Designing an antibody against the bS18-alanine N-acetyltransferase of Acholeplasma

Two neighbouring tyrosines in a loop are the most distinctive feature of this site. Around them lie strands that mix greasy side chains with charged ones, so a binder has both surfaces to grip and charges to answer. The target is [ribosomal protein bS18]-alanine N-acetyltransferase from Acholeplasma, and the sequence shown may be one domain of it. Everything here, from the structures to the effects on binding, is computed; nothing has been measured.

Target: MIIKASKEYIKKIIEIELDALGHTLGESFFELEMDNPFSRIYLYEKDNEFVGYISLRIVDEKAELLNFGVKKLYQNQGIGQKIFSFVLEELKKEKVKTLILEVRSKNHTAIHFYQKFGGKKIHELKNYYGDDDAHIYLLEVK

The binder is an antibody Fv, with H: marking its heavy chain and L: its light chain. Residues are counted sequentially along each chain, not by an antibody numbering scheme. Residues without a prefix belong to the target.

Starting design: VH: QVQLQESGPGLVAPSQSLSITCTVSGFPLTNYGVNWVRQPPGKGLEWLGMINRYGVTSYNSALKSRLSISKDNSKSQVFLKMNSLHTDDTARYYCARERLFIPAYWGQGTTLTVSS VL: DIVLTQSPASLSASVGETVTITCRASGNVDYSVAWYQQKQGKSPQLLVYYNFLLGDGVPSRFSGSGSGTQYSLKINSLQPDDFGSYYCQHLYDSTMTFGGGTKLEIK

Structure prediction before any mutation:
């Protein structure tokens, strides 16, 4: 089940980030982000637990992915695809045309995932991570 | 809310060093990079360098030998150091948080005058 | 390094007109171009990034276009508040350069 997040869920989002990504945007970030009318943050619930989330912003016809994660125990069960497909439908309803995001060049799983949804690489940032390049992807919202 | 505030010495003699601090709030430095840009009086913008969320730096190639950018994530501070100042270094100095690697959210800037 | 050449260096236009500012790069920068507005005495404000994405709160009458080495910022229906300086900026590898700027004066 997917719900739109509110400030009461900030600690749950941080738990997902730390589990899935090893770092977090932080509590103060989400306090401000929840007040941003352009922000869209969704949670995925399974077995009475929030196990995945996605955070993005929409300005006019363009969206920007801020963060996206699924808890490790729940990965490879199609949850990421369910979250991303839901968001693409929401973006379509809001008449958004494009979604832009970054990914590590060595993260072949995430790159394959975004390409499966029609994402195309539009730029590379050399040595952005210190040990890897960043790839910038653009997805058209149909 | 994203905020950046530059603070520096205001007036410095030639040949000395500049140290400017960018204090940030509303975002963690672990997740966002910060750029330094300067603007001499009546002139255009000049990119100085950046430090990304991972602590990796890059610099304007013409100024690289004189520049150092560092940060303290726990204090929410980014530091710009420039050595061997000339009067040509007189400018307004800005820090700016990135949005998808582009300087997007700017401080109000702080003025440096290099004069004897 | 990539050099950005903006034209014109200055421009006068009337409220309601459509204006175009051009940015030519000395090498291919693909989509890695941004545009900034700076009003006198103020910090720069991001208008467009990656050639076509609008910055936060930027009205759709601003738009970017171009590819390769040729890029443009278009301002439809010029408003009194639009006067000031405009800068293009590129991202190439991990370095950046700004164009020389265009001063827009509204009559």
């Amino acid at each position: 089940m997917i719900i739109k997040a509110s400030k009461e869920y900030i600690k749950k989002i941080i738990e997902i980030e730390l589990d899935a990504l090893g770092h977090t945007l932080g509590e103060s970030f989400f306090e401000l982000e929840m007040d941003n009318p352009f922000s869209r943050i969704y949670l995925y619930e399974k077995d009475n637990e929030f196990v995945g989330y996605i955070s993005l912003r929409i300005v006019d016809e363009k969206a920007e992915l801020l963060n996206f994660g699924v808890k490790k125990l729940y990965q490879n069960q199609g949850i990421g695809q369910k979250i991303f497909s839901f968001v693409l439908e929401e973006l379509k309803k809001e008449k958004v045309k494009t979604l832009i995001l970054e990914v590590r060049s060595k993260n072949h799983t995430a790159i394959h995932f975004y390409q499966k949804f029609g994402g195309k690489k539009i730029h590379e940032l050399k040595n952005y991570y210190g040990d890897d390049d960043a790839h910038i992807y653009l997805l058209e919202v149909k | 809310q994203v905020q950046l505030q530059e603070s520096g010495p205001g007036l410095v003699a030639p040949s000395q060093s500049l140290s400017i601090t960018c204090t940030v709030s509303g975002f963690p430095l672990t997740n966002y990079g910060v750029n330094w840009v300067r603007q001499p009086p009546g002139k255009g913008l000049e990119w100085l360098g950046m430090i990304n969320r991972y602590g990796v730096t890059s610099y304007n190639s013409a100024l690289k030998s004189r520049l150092s950018i560092s940060k303290d994530n726990s204090k929410s501070q980014v530091f710009l150091k420039m050595n061997s100042l000339h009067t040509d270094d007189t400018a307004r100095y800005y820090c700016a948080r990135e949005r998808l690697f582009i300087p997007a959210y700017w401080g109000q800037g702080t003025t440096l005058t290099v004069s004897s | 390094d990539i050099v950005l050449t903006q034209s014109p260096a200055s421009l006068s236009a009337s409220v309601g007109e459509t204006v175009t500012i051009t940015c030519r790069a000395s090498g291919n920068v693909d989509y890695s171009v941004a545009w900034y507005q700076q009003k006198q005495g103020k910090s720069p404000q991001l208008l467009v990034y990656y050639n076509f994405l609008l910055g936060d709160g930027v009205p759709s009458r601003f738009s970017g276009s171009g590819s390769g080495t040729q890029y443009s910022l278009k301002i439809n229906s010029l408003q009194p508040d639009d006067f000031g300086s405009y800068y293009c900026q590129h991202l190439y590898d991990s370095t950046m350069t700004f164009g020389g700027g265009t001063k827009l004066e509204i009559k």

The tyrosines are Y128 and Y129. In the starting model, H:N52 hydrogen-bonds to the backbone of Y128, while H:Y54 rests against both rings. H:F101 reaches E102, L125, Y128 and I136, and H:R99 forms a salt bridge with E64. The light chain covers I122, H123 and K126. Each mutant below carries two edits and is compared with the incumbent, the best design so far.

1. Would the H:R99Q, L:L91S mutant bind the target weaker than the incumbent, or stronger? Result: Probably neither; the two are predicted to be roughly equal, and the starting design stays the incumbent. In CDR-H3, H:R99 pairs with E64 but also sits near the like-charged R57. H:Q99 keeps only a hydrogen bond to E64. In CDR-L3, L:L91 loses its packing against H123 and L125, and L:S91 makes a backbone hydrogen bond to H123 instead. Perhaps these losses and gains offset each other.

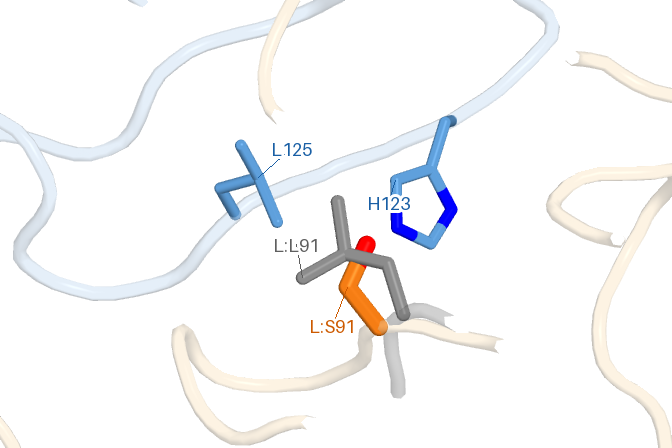
L:L91S beside target residues H123 and L125, with the old side chain in gray, the new one in orange and the target's residues in blue. Here and below, any dashes link polar atoms that lie close in one sampled model; a bond that most other predictions lack is treated as absent in the text.

2. Does combining H:F101L with L:S32G reduce binding to the target? Result: No, it is predicted to increase it, and this mutant becomes the incumbent. In CDR-H3, H:L101 still touches L125 and Y128 but gives up E102 and I136. In CDR-L1, L:G32 has no side chain with which to keep the serine's hydrogen bond to H123. L:Y50 now meets I136, while H:Y54 keeps Y129 but loses Y128. The contacts, fewer on balance, do not explain the gain.

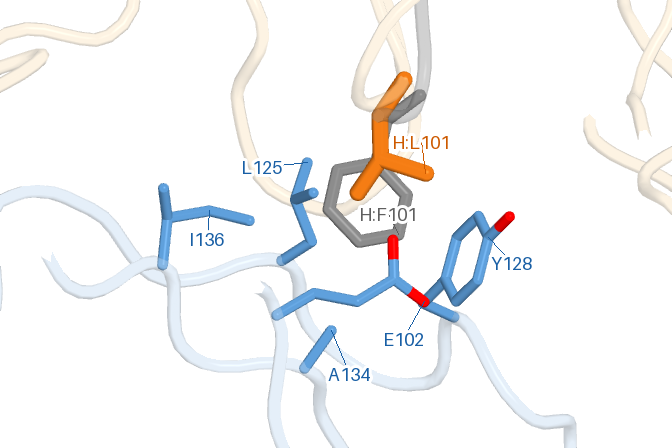
H:F101L with target residues E102, L125, Y128, A134 and I136.

3. Is the H:N52L, H:Y54I mutant predicted to bind the target more strongly? Result: No, it appears to bind far more weakly, so the incumbent stays. Both edits fall in CDR-H2, facing the tyrosine loop. Before them, H:N52 hydrogen-bonds to the backbone of Y128 and H:Y54 lies against Y129. Afterwards the model cannot place the binder reliably, so there are no new contacts to trust. A likely factor is that leucine and isoleucine, being purely greasy, cannot replace the asparagine's hydrogen bond.

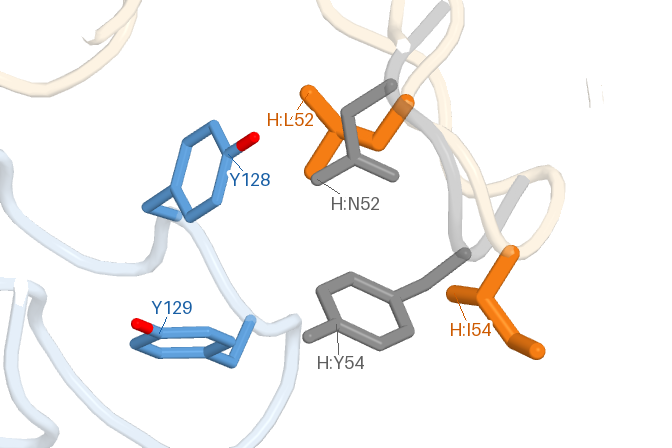
H:N52L and H:Y54I with target residues Y128 and Y129, the mutant laid onto the earlier design's pose.

4. Would the H:L101Y, L:D30R mutant bind the target weaker than the incumbent, or stronger? Result: Weaker, most likely, by the prediction; the incumbent stays. Yet H:Y101 adds a hydrogen bond to E102 and packing against E102 and I136, while L:R30, in CDR-L1, gains a salt bridge with E124. On the other side, H:E98 loses its hydrogen bond to Y128, and L:Y50 pulls away from I100 and I136. The contacts do not settle why the balance comes out negative.

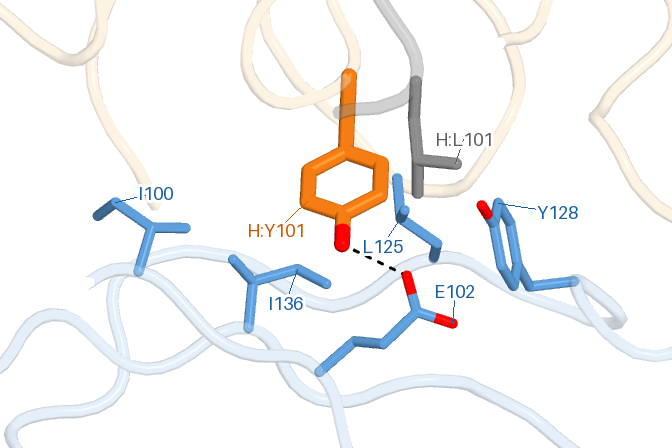
H:L101Y with target residues I100, E102, L125, Y128 and I136.

5. Does combining L:Y31W with L:Y50L reduce binding to the target? Result: No, binding is predicted to hold at about the same level, and the incumbent is kept. In CDR-L1, L:W31 rests on I122 just as the tyrosine does. In CDR-L2, L:Y50 spans I100, I122, H123 and I136, whereas L:L50 keeps only I122, plausibly because it is smaller. The heavy chain also shifts: H:Y32 gains R57 and H:Y54 gains Y128, but H:E98 loses its hydrogen bond to Y128 and H:L100 loses E64.

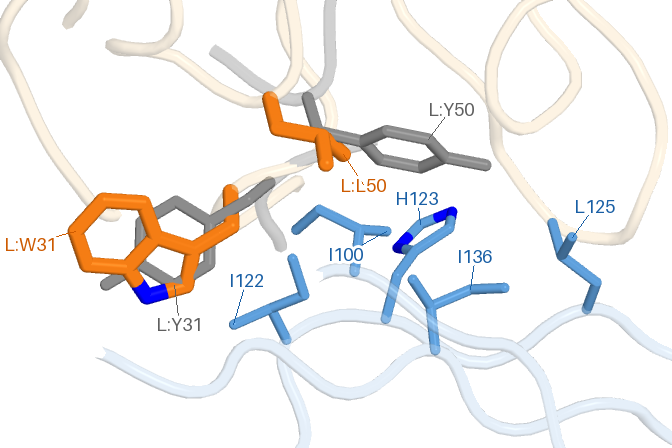
L:Y31W and L:Y50L with target residues I100, I122, H123, L125 and I136.

6. Is the L:Y31Q, L:D56Y mutant predicted to bind the target more strongly? Result: Yes, it appears to bind more strongly, and it becomes the incumbent. L:Q31 largely gives up the tyrosine's contact with I122. In CDR-L2, L:Y56 now lies against V59, which the aspartate hardly met. The whole pose moves as well: H:R99 gains a salt bridge with E102 and a hydrogen bond to the backbone of L65, and H:Y54 regains Y128, while L:L53 loses I100 and L:L91 loses L125. With so much moving, neither edit can be credited alone.

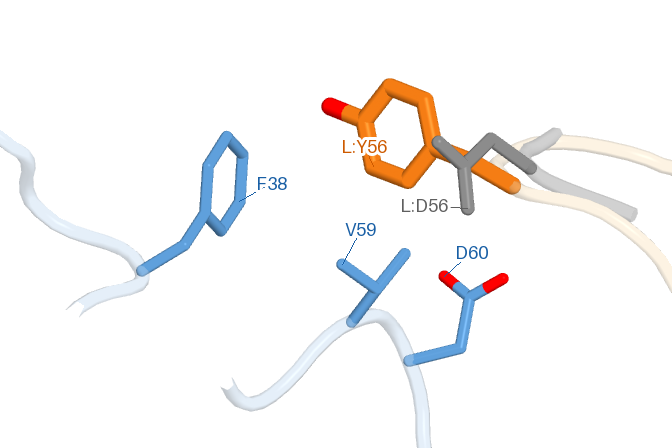
L:D56Y with target residues F38, V59 and D60.

7. Would the L:G32A, L:L53K mutant bind the target weaker than the incumbent, or stronger? Result: Much weaker, most likely, by the prediction, so the incumbent stays. L:A32 meets H123 as faintly as the glycine does. In CDR-L2, L:L53 sits against L138, and L:K53 all but loses that contact; a charged lysine probably suits this greasy neighbour poorly. Further away, H:E98 and H:L100 both lose hydrogen bonds to Y128, though H:L100 gains I100 and L101.

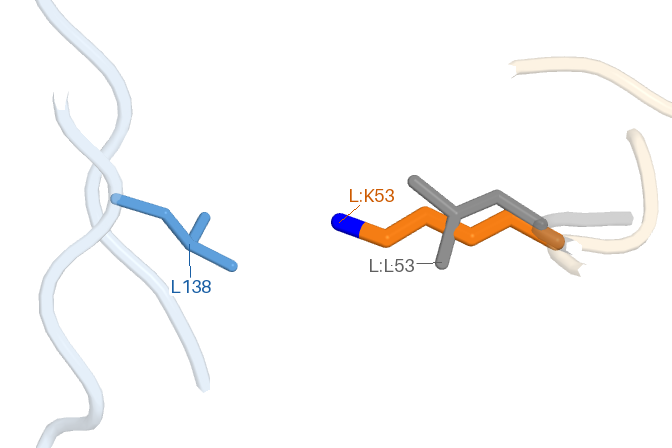
L:L53K with target residue L138, the old binder laid onto the new pose.

8. Does combining H:Y54E with L:Y56D reduce binding to the target? Result: No, it is predicted to increase it, and this mutant becomes the incumbent. In CDR-H2, H:Y54 touches Y128 and Y129; H:E54 keeps Y129 and forms a salt bridge with R104, an attraction of opposite charges that may help. L:D56 restores the starting residue and still touches V59. Nearby, H:R53 gains a hydrogen bond to Y129 and H:M50 reaches Y128, but H:R99 loses its links to E102 and the backbone of L65.

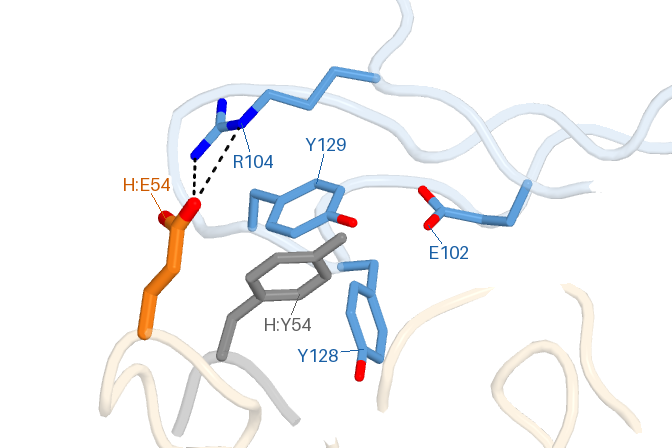
H:Y54E with target residues E102, R104, Y128 and Y129.

9. Is the H:E54W, L:M96L mutant predicted to bind the target more strongly? Result: No, it appears to bind far more weakly, and the incumbent stays. H:W54 packs against H23 and Y129, but, being uncharged, it cannot keep the glutamate's salt bridge with R104, which probably costs something. In CDR-L3, L:M96 rests on L125, while L:L96 has no steady contact. H:Y32 swaps L25 for R57, and H:M50 loses Y128.

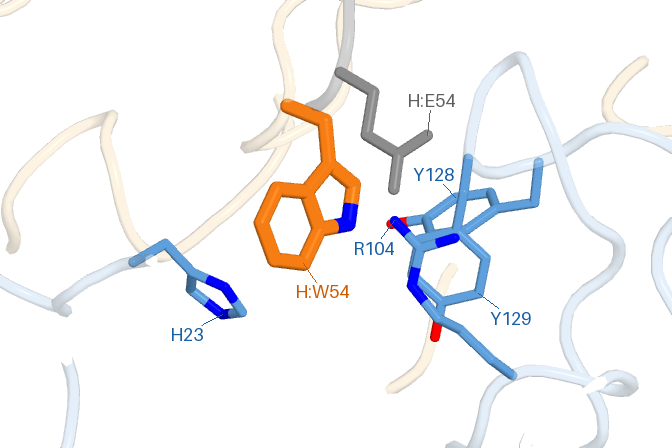
H:E54W with target residues H23, R104, Y128 and Y129.

10. Would the H:E54D, L:D93G mutant bind the target weaker than the incumbent, or stronger? Result: Weaker, most likely, by the prediction; the incumbent stays. H:D54 keeps the salt bridge with R104 but loses contact with Y129, perhaps because aspartate is shorter. In CDR-L3, L:G93 gives up most of the aspartate's contact with K126. Next to it, L:Y92 loses its backbone pairing with K126. Either edit could be responsible.

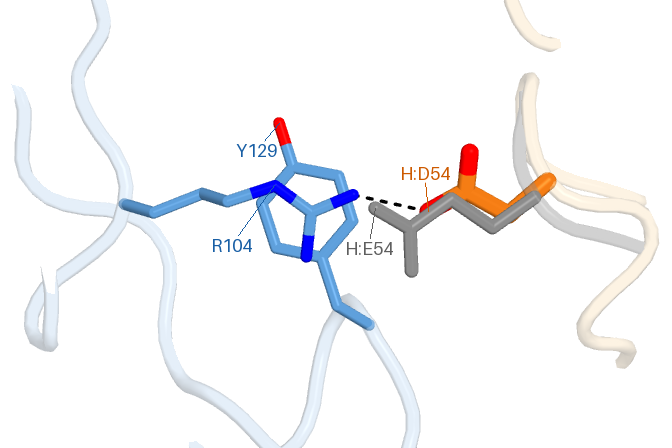
H:E54D with target residues R104 and Y129.

11. Does combining H:E54Y with L:L91N reduce binding to the target? Result: Yes, it is predicted to reduce it greatly, so the incumbent is kept. H:Y54 still rests on Y129, but the salt bridge with R104 goes, a plausible cost. L:N91 looks good on paper: it keeps the backbone hydrogen bond to H123, adds one from its side chain and touches L125. Around it, however, L:D30 loses its backbone hydrogen bond to H123, and L:Y92 and L:D93 lose K126.

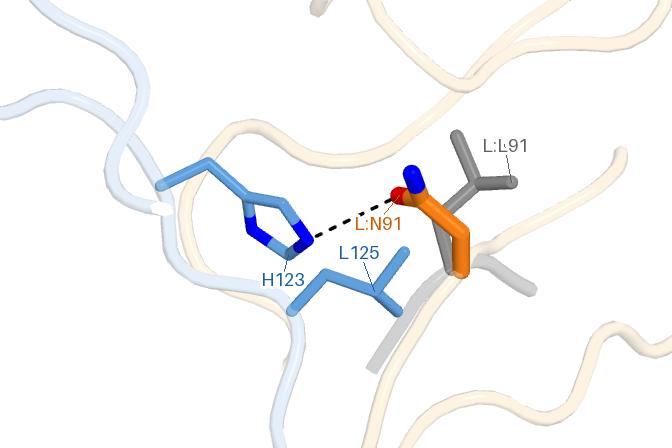
L:L91N with target residues H123 and L125.

12. Is the H:N52E, L:Y50F mutant predicted to bind the target more strongly? Result: No, it appears to bind more weakly, and the incumbent stays. H:E52 touches Y128 and Y129 but loses the asparagine's hydrogen bond to the backbone of Y128, which may be the main cost. L:F50 keeps H123 and I136 and adds I122. Meanwhile H:E54 loses its packing against Y129, and L:D93 loses K126.

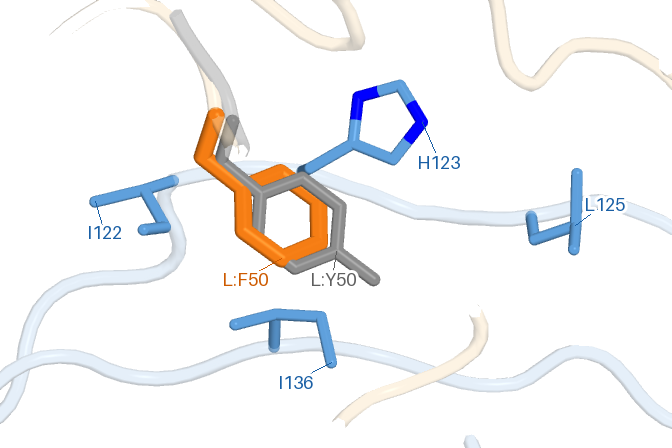
L:Y50F with target residues I122, H123, L125 and I136.

13. Would the H:N52R, L:D30G mutant bind the target weaker than the incumbent, or stronger? Result: Much weaker, most likely, by the prediction; the incumbent stays. H:R52 keeps both the hydrogen bond to the backbone of Y128 and the packing there. Its neighbours fare worse: H:R53 loses its hydrogen bond to Y129, and H:V56 loses Y129 too. The larger arginine may disturb them. L:G30 also drops the backbone hydrogen bond to H123, so the blame cannot be assigned.

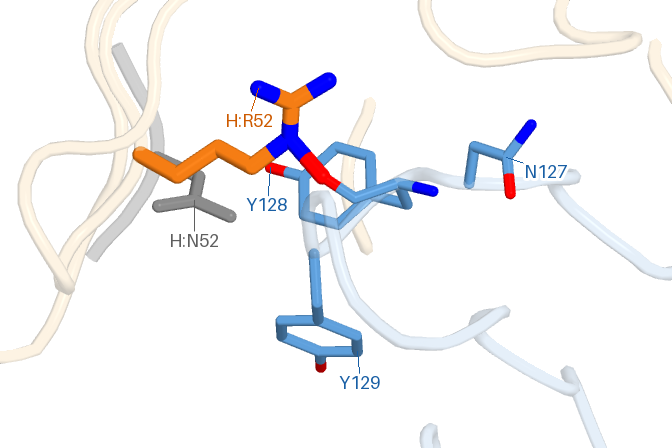
H:N52R with target residues N127, Y128 and Y129.

14. Does combining H:R99K with L:S94N reduce binding to the target? Result: No, it is predicted to increase it, and this mutant becomes the incumbent. H:K99 keeps the positive charge and the salt bridge with E64. In CDR-L3, L:N94 keeps the backbone pairing with K126, and its side chain adds a hydrogen bond to the backbone of N127 and packing there. Asparagine's larger polar side chain plausibly helps. The one listed loss is H:Y32's contact with L25.

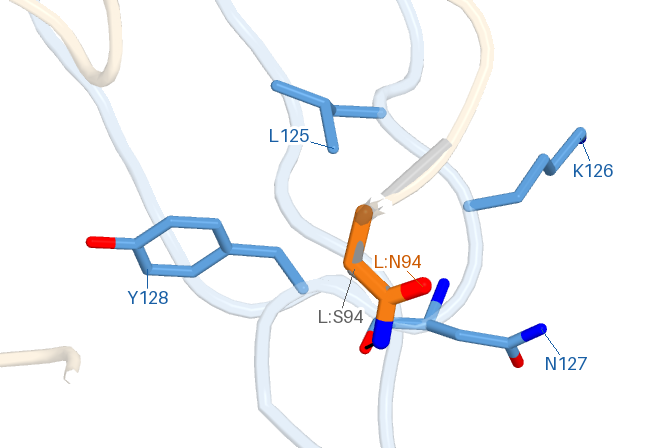
L:S94N with target residues L125, K126, N127 and Y128.

This last mutant is the best design overall, predicted to bind far more strongly than the start. It differs from it by H:Y54E, H:R99K, H:F101L, L:Y31Q, L:S32G and L:S94N.

Final design: VH: QVQLQESGPGLVAPSQSLSITCTVSGFPLTNYGVNWVRQPPGKGLEWLGMINREGVTSYNSALKSRLSISKDNSKSQVFLKMNSLHTDDTARYYCAREKLLIPAYWGQGTTLTVSS VL: DIVLTQSPASLSASVGETVTITCRASGNVDQGVAWYQQKQGKSPQLLVYYNFLLGDGVPSRFSGSGSGTQYSLKINSLQPDDFGSYYCQHLYDNTMTFGGGTKLEIK

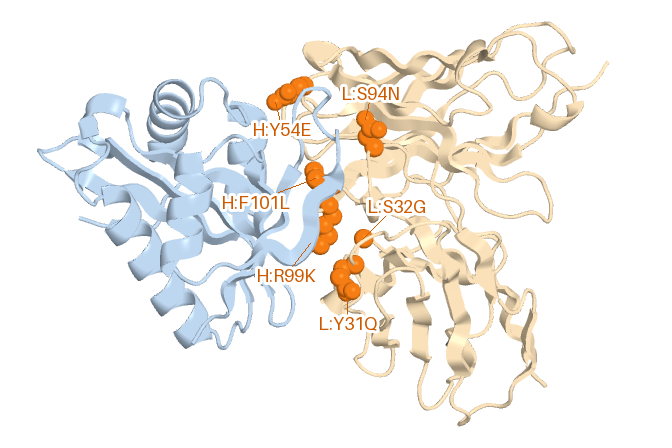
The whole final complex, target in pale blue and binder in pale orange, with the side chains that differ from the start as orange spheres.

What this target wants from a binder

The predictions favor a CDR-H2 that answers the tyrosine loop with polarity and charge. Position H:52 wants asparagine, whose side chain bonds to the backbone of Y128; leucine, glutamate and arginine all came in weaker mutants. Position H:54 wants glutamate, long enough to touch Y129 while pairing with R104. Isoleucine, tryptophan, aspartate and a return to tyrosine all accompanied losses, though always alongside a second edit.

In CDR-H3, H:99 suits a side chain that can engage E64: lysine is in the best design, and glutamine roughly held its own. H:101 favors leucine over phenylalanine or tyrosine, for reasons the contacts leave open.

The light chain should keep a greasy residue at L:53, near L138, and asparagine at L:94, by N127. Position L:31 looks tolerant, since tryptophan held level and glutamine came with a gain. L:D30, L:M96 and L:D93 are best left alone, as changes there came only in weaker mutants.

Avoid giving up the R104 salt bridge for a bigger aromatic surface, or placing lysine beside L138. Be wary, too, of judging a mutant by its new contacts alone: H:L101Y with L:D30R gained several and was still predicted to be weaker. Because every mutant paired two edits, these lessons are leads to test one at a time.